Antibody Fv variants against a bacterial GrpB family protein

The target was a bacterial GrpB family protein: MTEYPREVRERSVGTPEQHASGLVGERPARWDHIVIEDYDPSWVTRFDDAAAPIRSALGSQIIALEHVGSTSVPGLPAKPIIDIDLTIADTENEAAYLPPLATLGYRLILREPWWHGHRMLIPPDADVNLHVWPPDSPELLRHRLFRDWLRTHPDDRAHYAETKHRVARATAADPATYNMGKNEVIDDIFTRIFATPA

The starting Fv, numbered sequentially along its heavy (H:) and light (L:) chains, was: VH: QVQLVQSGAEVKKPGASVKVSCKGSGYTFTFAIIHWVRQAPGQRLEWIGEIDAEDGITKYNQKFKGRVTLTVDISASTAYMELSSLRSEDTAVYYCARLEYDSKTGEPKVIWGQGTLVTVSS VL: DVVMTQSPLSLPVTPGEPASISCRSSQSLFNVRYGNMLNWYLQKPGQSPQLLIYGASNRYSGVPDRFSGSGSGTDFTLKISRVEAEDVGVYYCMQPFQLPKTFGQGTKVEIK

Folding the sequences together gives this model.
Amino acid sequence: MTEYPREVRERSVGTPEQHASGLVGERPARWDHIVIEDYDPSWVTRFDDAAAPIRSALGSQIIALEHVGSTSVPGLPAKPIIDIDLTIADTENEAAYLPPLATLGYRLILREPWWHGHRMLIPPDADVNLHVWPPDSPELLRHRLFRDWLRTHPDDRAHYAETKHRVARATAADPATYNMGKNEVIDDIFTRIFATPA
Amino acid sequence: QVQLVQSGAEVKKPGASVKVSCKGSGYTFTFAIIHWVRQAPGQRLEWIGEIDAEDGITKYNQKFKGRVTLTVDISASTAYMELSSLRSEDTAVYYCARLEYDSKTGEPKVIWGQGTLVTVSS
Amino acid sequence: DVVMTQSPLSLPVTPGEPASISCRSSQSLFNVRYGNMLNWYLQKPGQSPQLLIYGASNRYSGVPDRFSGSGSGTDFTLKISRVEAEDVGVYYCMQPFQLPKTFGQGTKVEIK
């Protein structure tokens, strides 16, 4: 069994000050409404359609471009927001990647250097979350492990889906219950992931 | 119509325990979070804790650590709050509230019980 | 614990006039993903509390549009554009994000 670093094995926890800072411009209105939809097979097509222009605009800067999050798992209900992990060499060099992505209509919405150099961009419709990471980000591996596990483990997929429905909410009405309930299930699934031989 | 009906008023001596019930009618607890809040006479509302009816996971206000226990009987659609080692300052109206989320719209649905007066006196 | 402080604690109003209630928190209630995590409740005489506003500014289903919430960070306001007799009661702000969840002292609104 391959032993993972602590940063991969454990969920990253920010300070309240960090969670309050990092917004660039205005929060999208879509974030204020939590809508879980049944799995839509077109989400794979939506990823492909979003990814092609990004590959063209950034070219050799791209180390990896992956469909992640709940929309990347067939059969899993999710918000209809495509999560993409973009790996580039240096997220601090924003001049290299923000202008090319702006030609596609993407704008920077989150600058979170304390979270492994994380940036997030959104297109005009806010229907894609484009996460930008350096190659050493433990979040890249955590996202891949979680996705691949849910793709091949129907019991945990159903458990996660059930949890999302239970704690799906108006985010503003009871965020503490949502965060703690969802995080506990995610952490429990990771316990099984890390206990399983490679 | 969905309602939460709580058990009747109780009078207890210091050091005793009280168990307040909160029964759902017209709805199941299967997909609900049950919150417990109290209000002493003339005082602000105070959050006691919550329980997820599906998996039994609880969260407590640390002020009540070791004295409060939240449980759910899903088959009876009833939640319970037990408070032990009662003191005179525990005299209050105790409320349960059911928080549900519309999975299609994301809007909250909040339903409160009518309240249960617990009086602690010698 | 996050301390919630309301002002005023007593608010006599004339029907048809506006009312405004302030709430301050000891810590910021802003999160970039969840927004401003501040709820407003009304407890009418002899009744259980009822939700009015969630997420600082979102009216709960069935709440009249004369109620509005605003603010961010540590400073929040509930406004009633034209007070009606049915609006009497005690108004509480509450933060649902940091455990334990905490309420303000309450603002008693009454007809003068």

All structures and binding effects here came from computation, not experiment.

The first candidate combined L:M37L and L:L99V, a pair predicted to reduce affinity. L:Met37 had rested against Pro175 and L:Leu99 against Met180 (residues without a prefix are the target's). The shorter side chains may have loosened this packing, but no reliable complex emerged to check. The starting design remained the incumbent, the best so far.

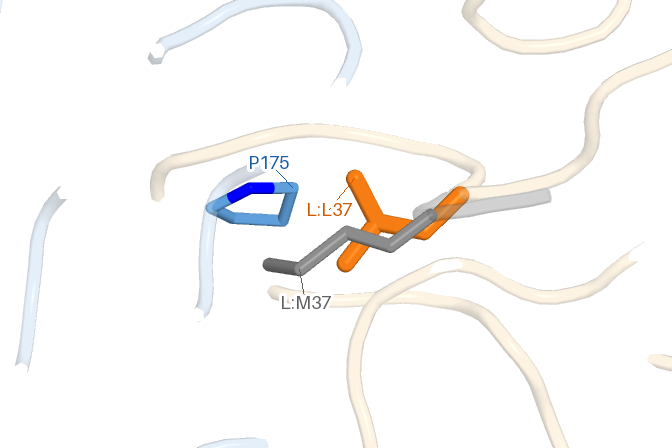
L:M37L is shown near Pro175, with the old side chain gray, the new one orange and the target blue. These views use one predicted model apiece and draw its polar contacts as dashes; the text goes by what most predictions agree on, which may be fewer bonds.

With L:V32Y and L:Y34G, the next candidate ranked below the incumbent in predicted binding. L:Val32 had nestled among Ala20, Ser21, Leu23 and Leu110, while L:Tyr34 had touched Tyr178 and hydrogen-bonded to Asn179. The candidate's placement was uncertain, so crowding at one site and lost contact at the other were only possibilities.

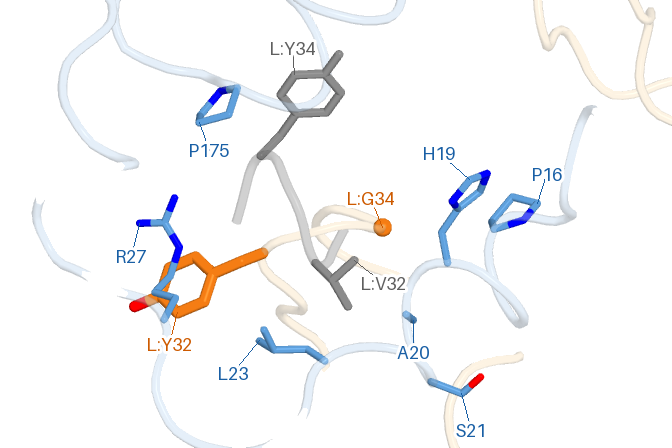
L:V32Y and L:Y34G appear with His19, Ala20, Leu23, Arg27 and Pro175.

In the model, H:H35R appeared to leave the Fv better at binding. H:His35 had hydrogen-bonded to Asp174, whereas the arginine only grazed Ala173, and contacts elsewhere with Thr177 and Arg166 disappeared. These changes did not explain the gain, although positive charge near Asp174 may have helped. The substitution was carried forward.

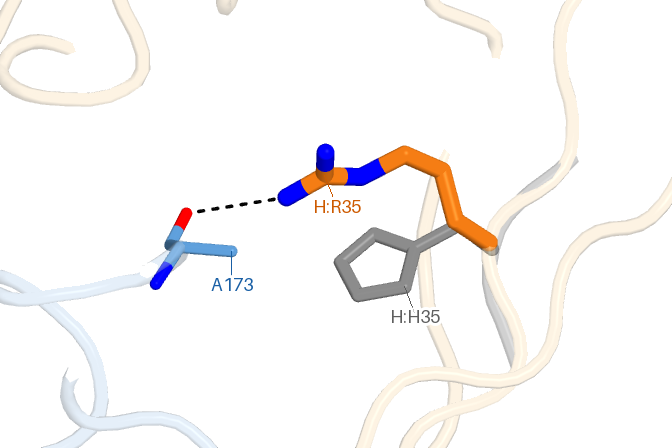
H:H35R is drawn beside Ala173, with the old binder laid onto the new pose.

The pair H:F31Y and L:Y34E was predicted to enhance affinity, and both were kept. L:Glu34 lay against Ala176 and Asn179 and hydrogen-bonded to the latter's backbone. H:Tyr31 only brushed Arg169, which the phenylalanine had held through packing and a backbone hydrogen bond, and H:Glu54 lost its salt bridge to that arginine. Neither substitution was tested alone, so the credit could not be divided.

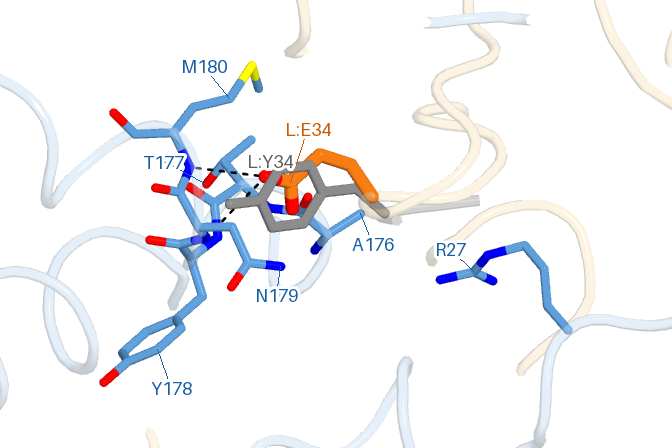
L:Y34E is shown with Arg27, Ala176, Tyr178 and Asn179.

With H:P108L and L:P96N, predicted binding rose above the incumbent's, and both were retained. H:Leu108 touched Ala172 where proline had touched Ala173. L:Asn96 kept its predecessor's contact with Asp174 and added hydrogen bonds to that residue and the Ala173 backbone, which a proline ring cannot donate. The H:Glu54 salt bridge returned, although L:Asn39 lost its bond to Ala173.

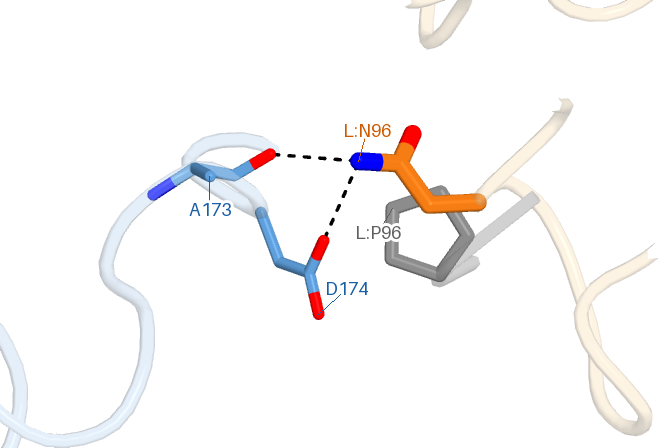
L:P96N appears beside Ala173 and Asp174.

Together, H:E54D and H:Y101V left the modelled Fv far worse at binding. H:Tyr101 had hydrogen-bonded to the Ile34 backbone and lain against Ala168, Arg169 and Ala172. The Fv now sat differently, with the valine against residues including Val167, Thr177 and Met180, while H:Asp54 bonded to Asn183 instead of pairing with Arg169. The shorter side chains perhaps could not reach the old partners.

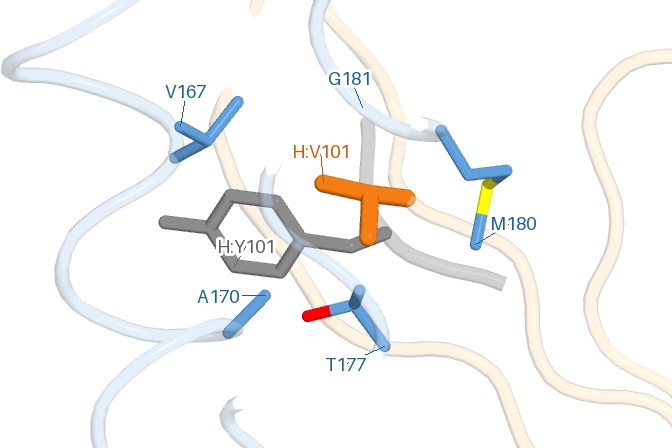
H:Y101V is drawn with Val167, Ala170, Thr177 and Met180, with the old binder laid onto the new pose.

On its own, L:V32Y was predicted to reduce affinity sharply. Tyrosine reached Leu110 and hydrogen-bonded to Glu112, but gave up valine's backbone pairing with His19 and its fit against Ala20, Ser21 and Leu23. The ring was probably too large to let the loop lie as before.

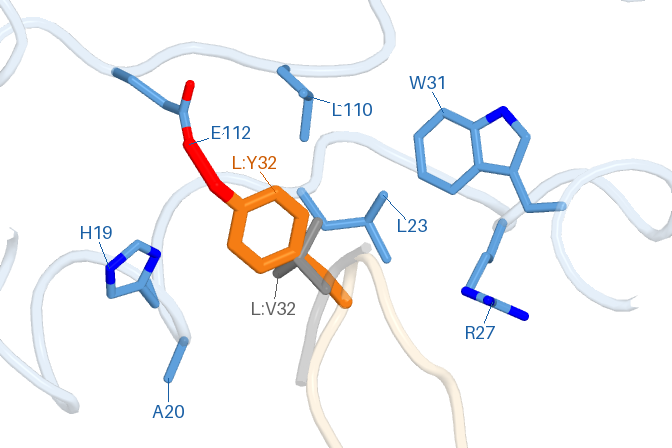
L:V32Y is shown among His19, Ala20, Leu23, Leu110 and Glu112.

With L:R33G, the candidate fell far below the incumbent in computed binding. Glycine preserved the backbone hydrogen bond to Arg27 but could not replace the salt bridge from L:Arg33 to Glu112. This suggested that the side chain supplied much of the position's value.

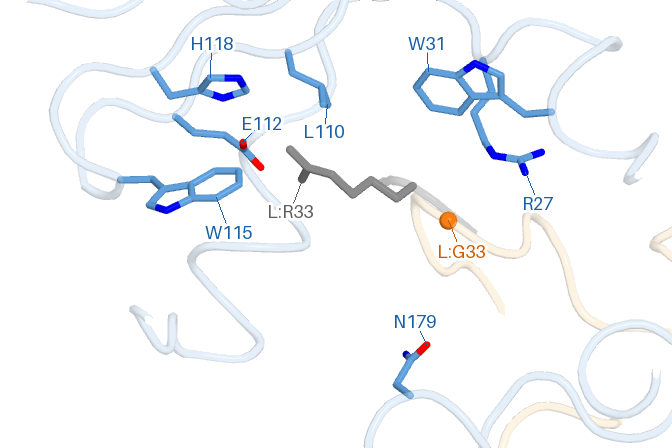
L:R33G appears with Arg27, Trp31, Glu112 and Trp115.

In the model, L:R33I made the Fv a much poorer binder. Isoleucine offered hydrophobic bulk but no charge to pair with Glu112. Its contacts could not be read because the Fv had no dependable placement.

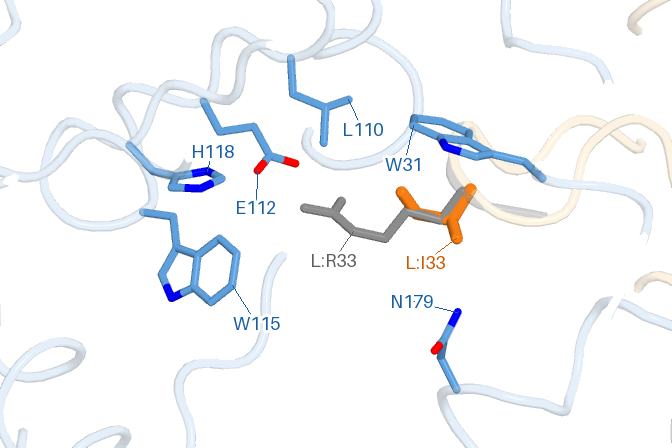
L:R33I is drawn near Trp31, Leu110 and Glu112.

The prediction for L:R33Y was a large loss of affinity. The complex was again uncertain, but an aromatic ring with a hydroxyl was apparently no substitute for arginine's positive charge.

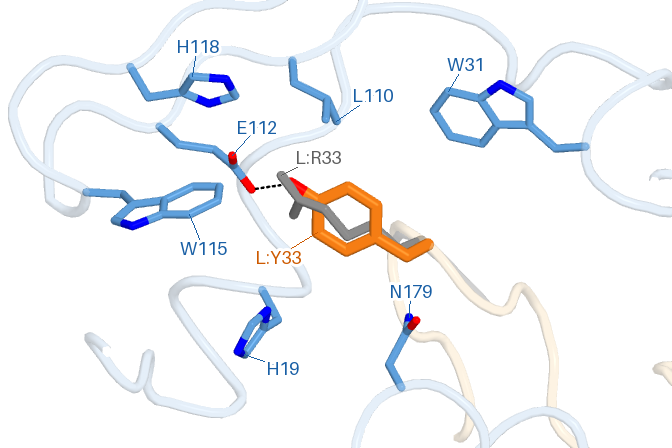
L:R33Y is shown with His19, Glu112, Trp115 and His118.

With H:S103V and L:R33F, expected binding ranked far below the incumbent's. Valine lacked the hydroxyl that H:Ser103 had offered His165, and phenylalanine could not form the Glu112 salt bridge. No trustworthy structure resulted, though the earlier replacements of L:Arg33 suggested that losing it could have sufficed.

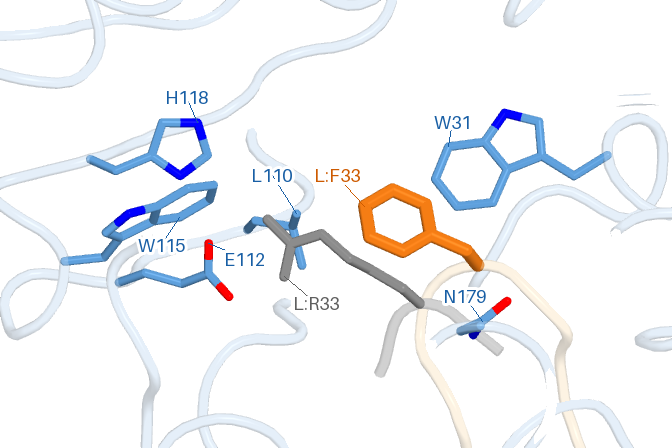
L:R33F appears near Trp31, Glu112 and Trp115.

The reversion H:R35H, combined with L:E34F, left modelled binding much weaker. The histidine found no lasting partner, where arginine had lightly touched Asp174. L:Phe34 leaned on Thr171, Pro175 and Asn179 but lost glutamate's hydrogen bond to Asn179. Removing either charged side chain could have contributed.

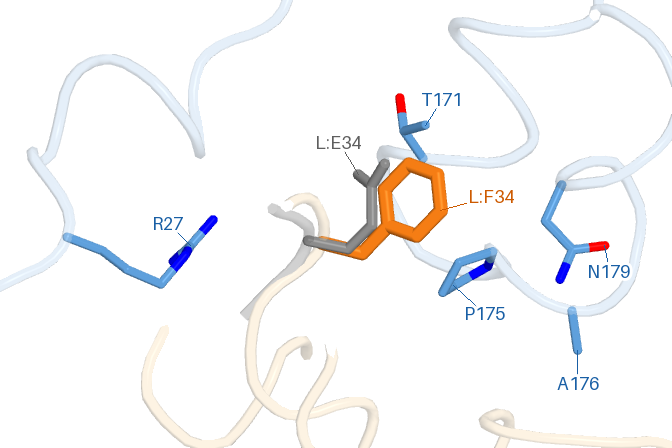
L:E34F is drawn with Thr171, Pro175, Ala176 and Asn179.

The pair H:T105V and L:G35L was computed to be strongly affinity-reducing. H:Val105 lost threonine's faint contact with Val35. L:Leu35 pressed against Asp32 and Pro175, where glycine had only skimmed Arg27, and the hydrogen bonds from L:Arg33 to Arg27 and L:Asn58 to Asp32 disappeared. The added bulk may have displaced its neighbours, though it was not tested separately.

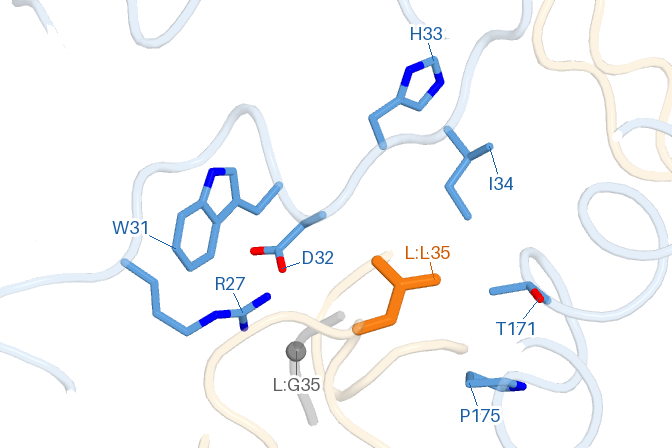
L:G35L is shown with Arg27, Asp32 and Pro175, with the old binder laid onto the new pose.

With H:S103Y, the candidate ranked roughly alongside the incumbent in predicted binding and was not adopted. Backbone pairing with Ile36 survived, while the hydrogen bond to His165 gave way to packing against His165 and Ile36. H:Glu54 also went from a salt bridge to simple contact with Arg169. Gains and losses seemed to balance.

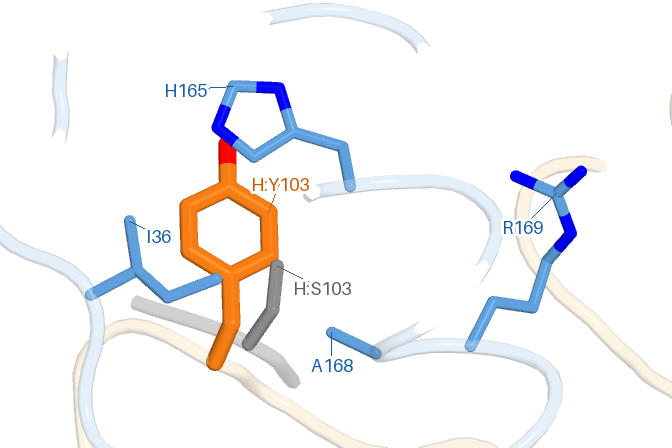
H:S103Y appears beside Ile36, His165 and Arg169.

In the model, L:N31Y with L:R33S left the Fv far worse at binding. L:Tyr31, like the asparagine before it, hardly met the target. Serine kept the backbone bond to Arg27 without the Glu112 salt bridge, echoing the glycine result, and H:Tyr101 also let go of Ile34.

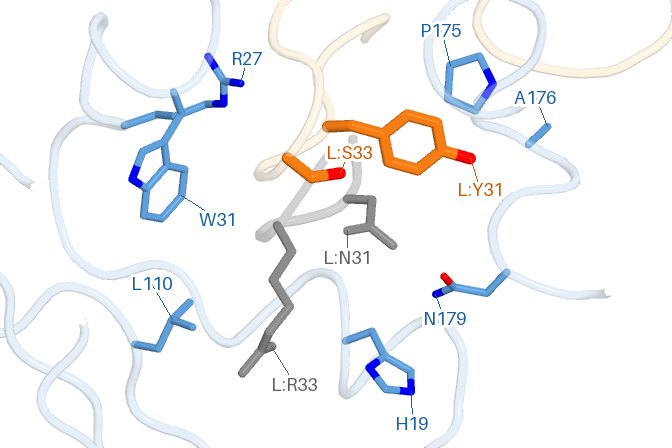
L:R33S and L:N31Y are drawn with His19, Arg27, Trp31 and Leu110.

The substitution H:L99R was predicted to enhance affinity and was kept. Leucine had simply rested on Ala173. Arginine formed a salt bridge with Asp174 and hydrogen-bonded to the backbones of Ala170 and Ala172, while L:Asn39 regained its bond to Ala173. Some packing was lost elsewhere, but a long, positive hydrogen-bond donor plausibly suited this stretch of backbone carbonyls and its acidic side chain.

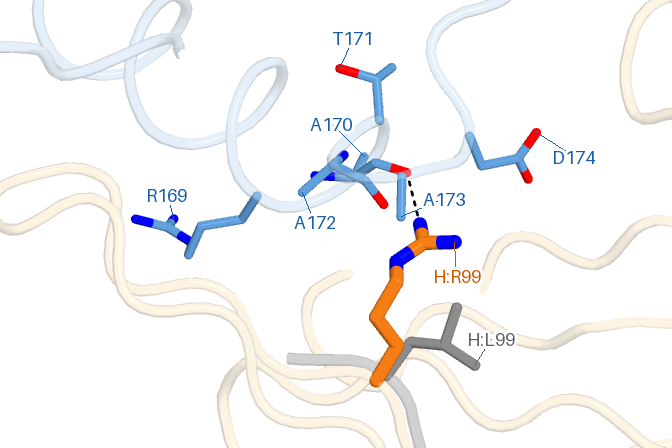
H:L99R is shown with Ala170, Ala172, Ala173 and Asp174.

That candidate was the best overall, with predicted binding far better than the start's. It carried H:F31Y, H:H35R, H:L99R, H:P108L, L:Y34E and L:P96N: VH: QVQLVQSGAEVKKPGASVKVSCKGSGYTFTYAIIRWVRQAPGQRLEWIGEIDAEDGITKYNQKFKGRVTLTVDISASTAYMELSSLRSEDTAVYYCARREYDSKTGELKVIWGQGTLVTVSS VL: DVVMTQSPLSLPVTPGEPASISCRSSQSLFNVREGNMLNWYLQKPGQSPQLLIYGASNRYSGVPDRFSGSGSGTDFTLKISRVEAEDVGVYYCMQNFQLPKTFGQGTKVEIK

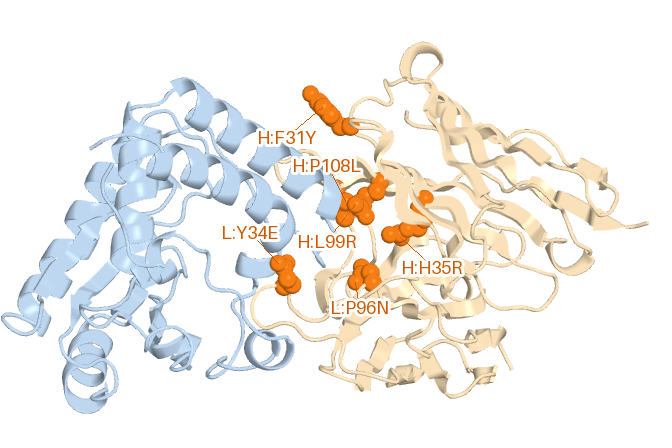
The whole final complex is shown with the target pale blue, the binder pale orange and side chains that differ from the start as orange spheres.

Overall, the predictions favored positive charge and hydrogen-bond donors around the target's Asp174. H:Arg35, H:Arg99 and L:Lys101 all formed salt bridges to it in the final complex, and L:Asn96 hydrogen-bonded to it. Each arginine improved predicted binding as a single substitution, whereas L:Asn96 and L:Glu34, the polar partner of Asn179, were supported only as members of pairs.

The predictions also favored keeping L:Arg33 opposite Glu112, a compact hydrophobic L:Val32 against the stretch from His19 to Leu23 and, less certainly, an aromatic H:Tyr101 and a small L:Gly35. Heavy position 103 accepted serine or tyrosine with its backbone pairing to Ile36 intact. The clearest things to avoid were an uncharged residue at light position 33 and a bulky ring at light position 32, even one that made new contacts of its own.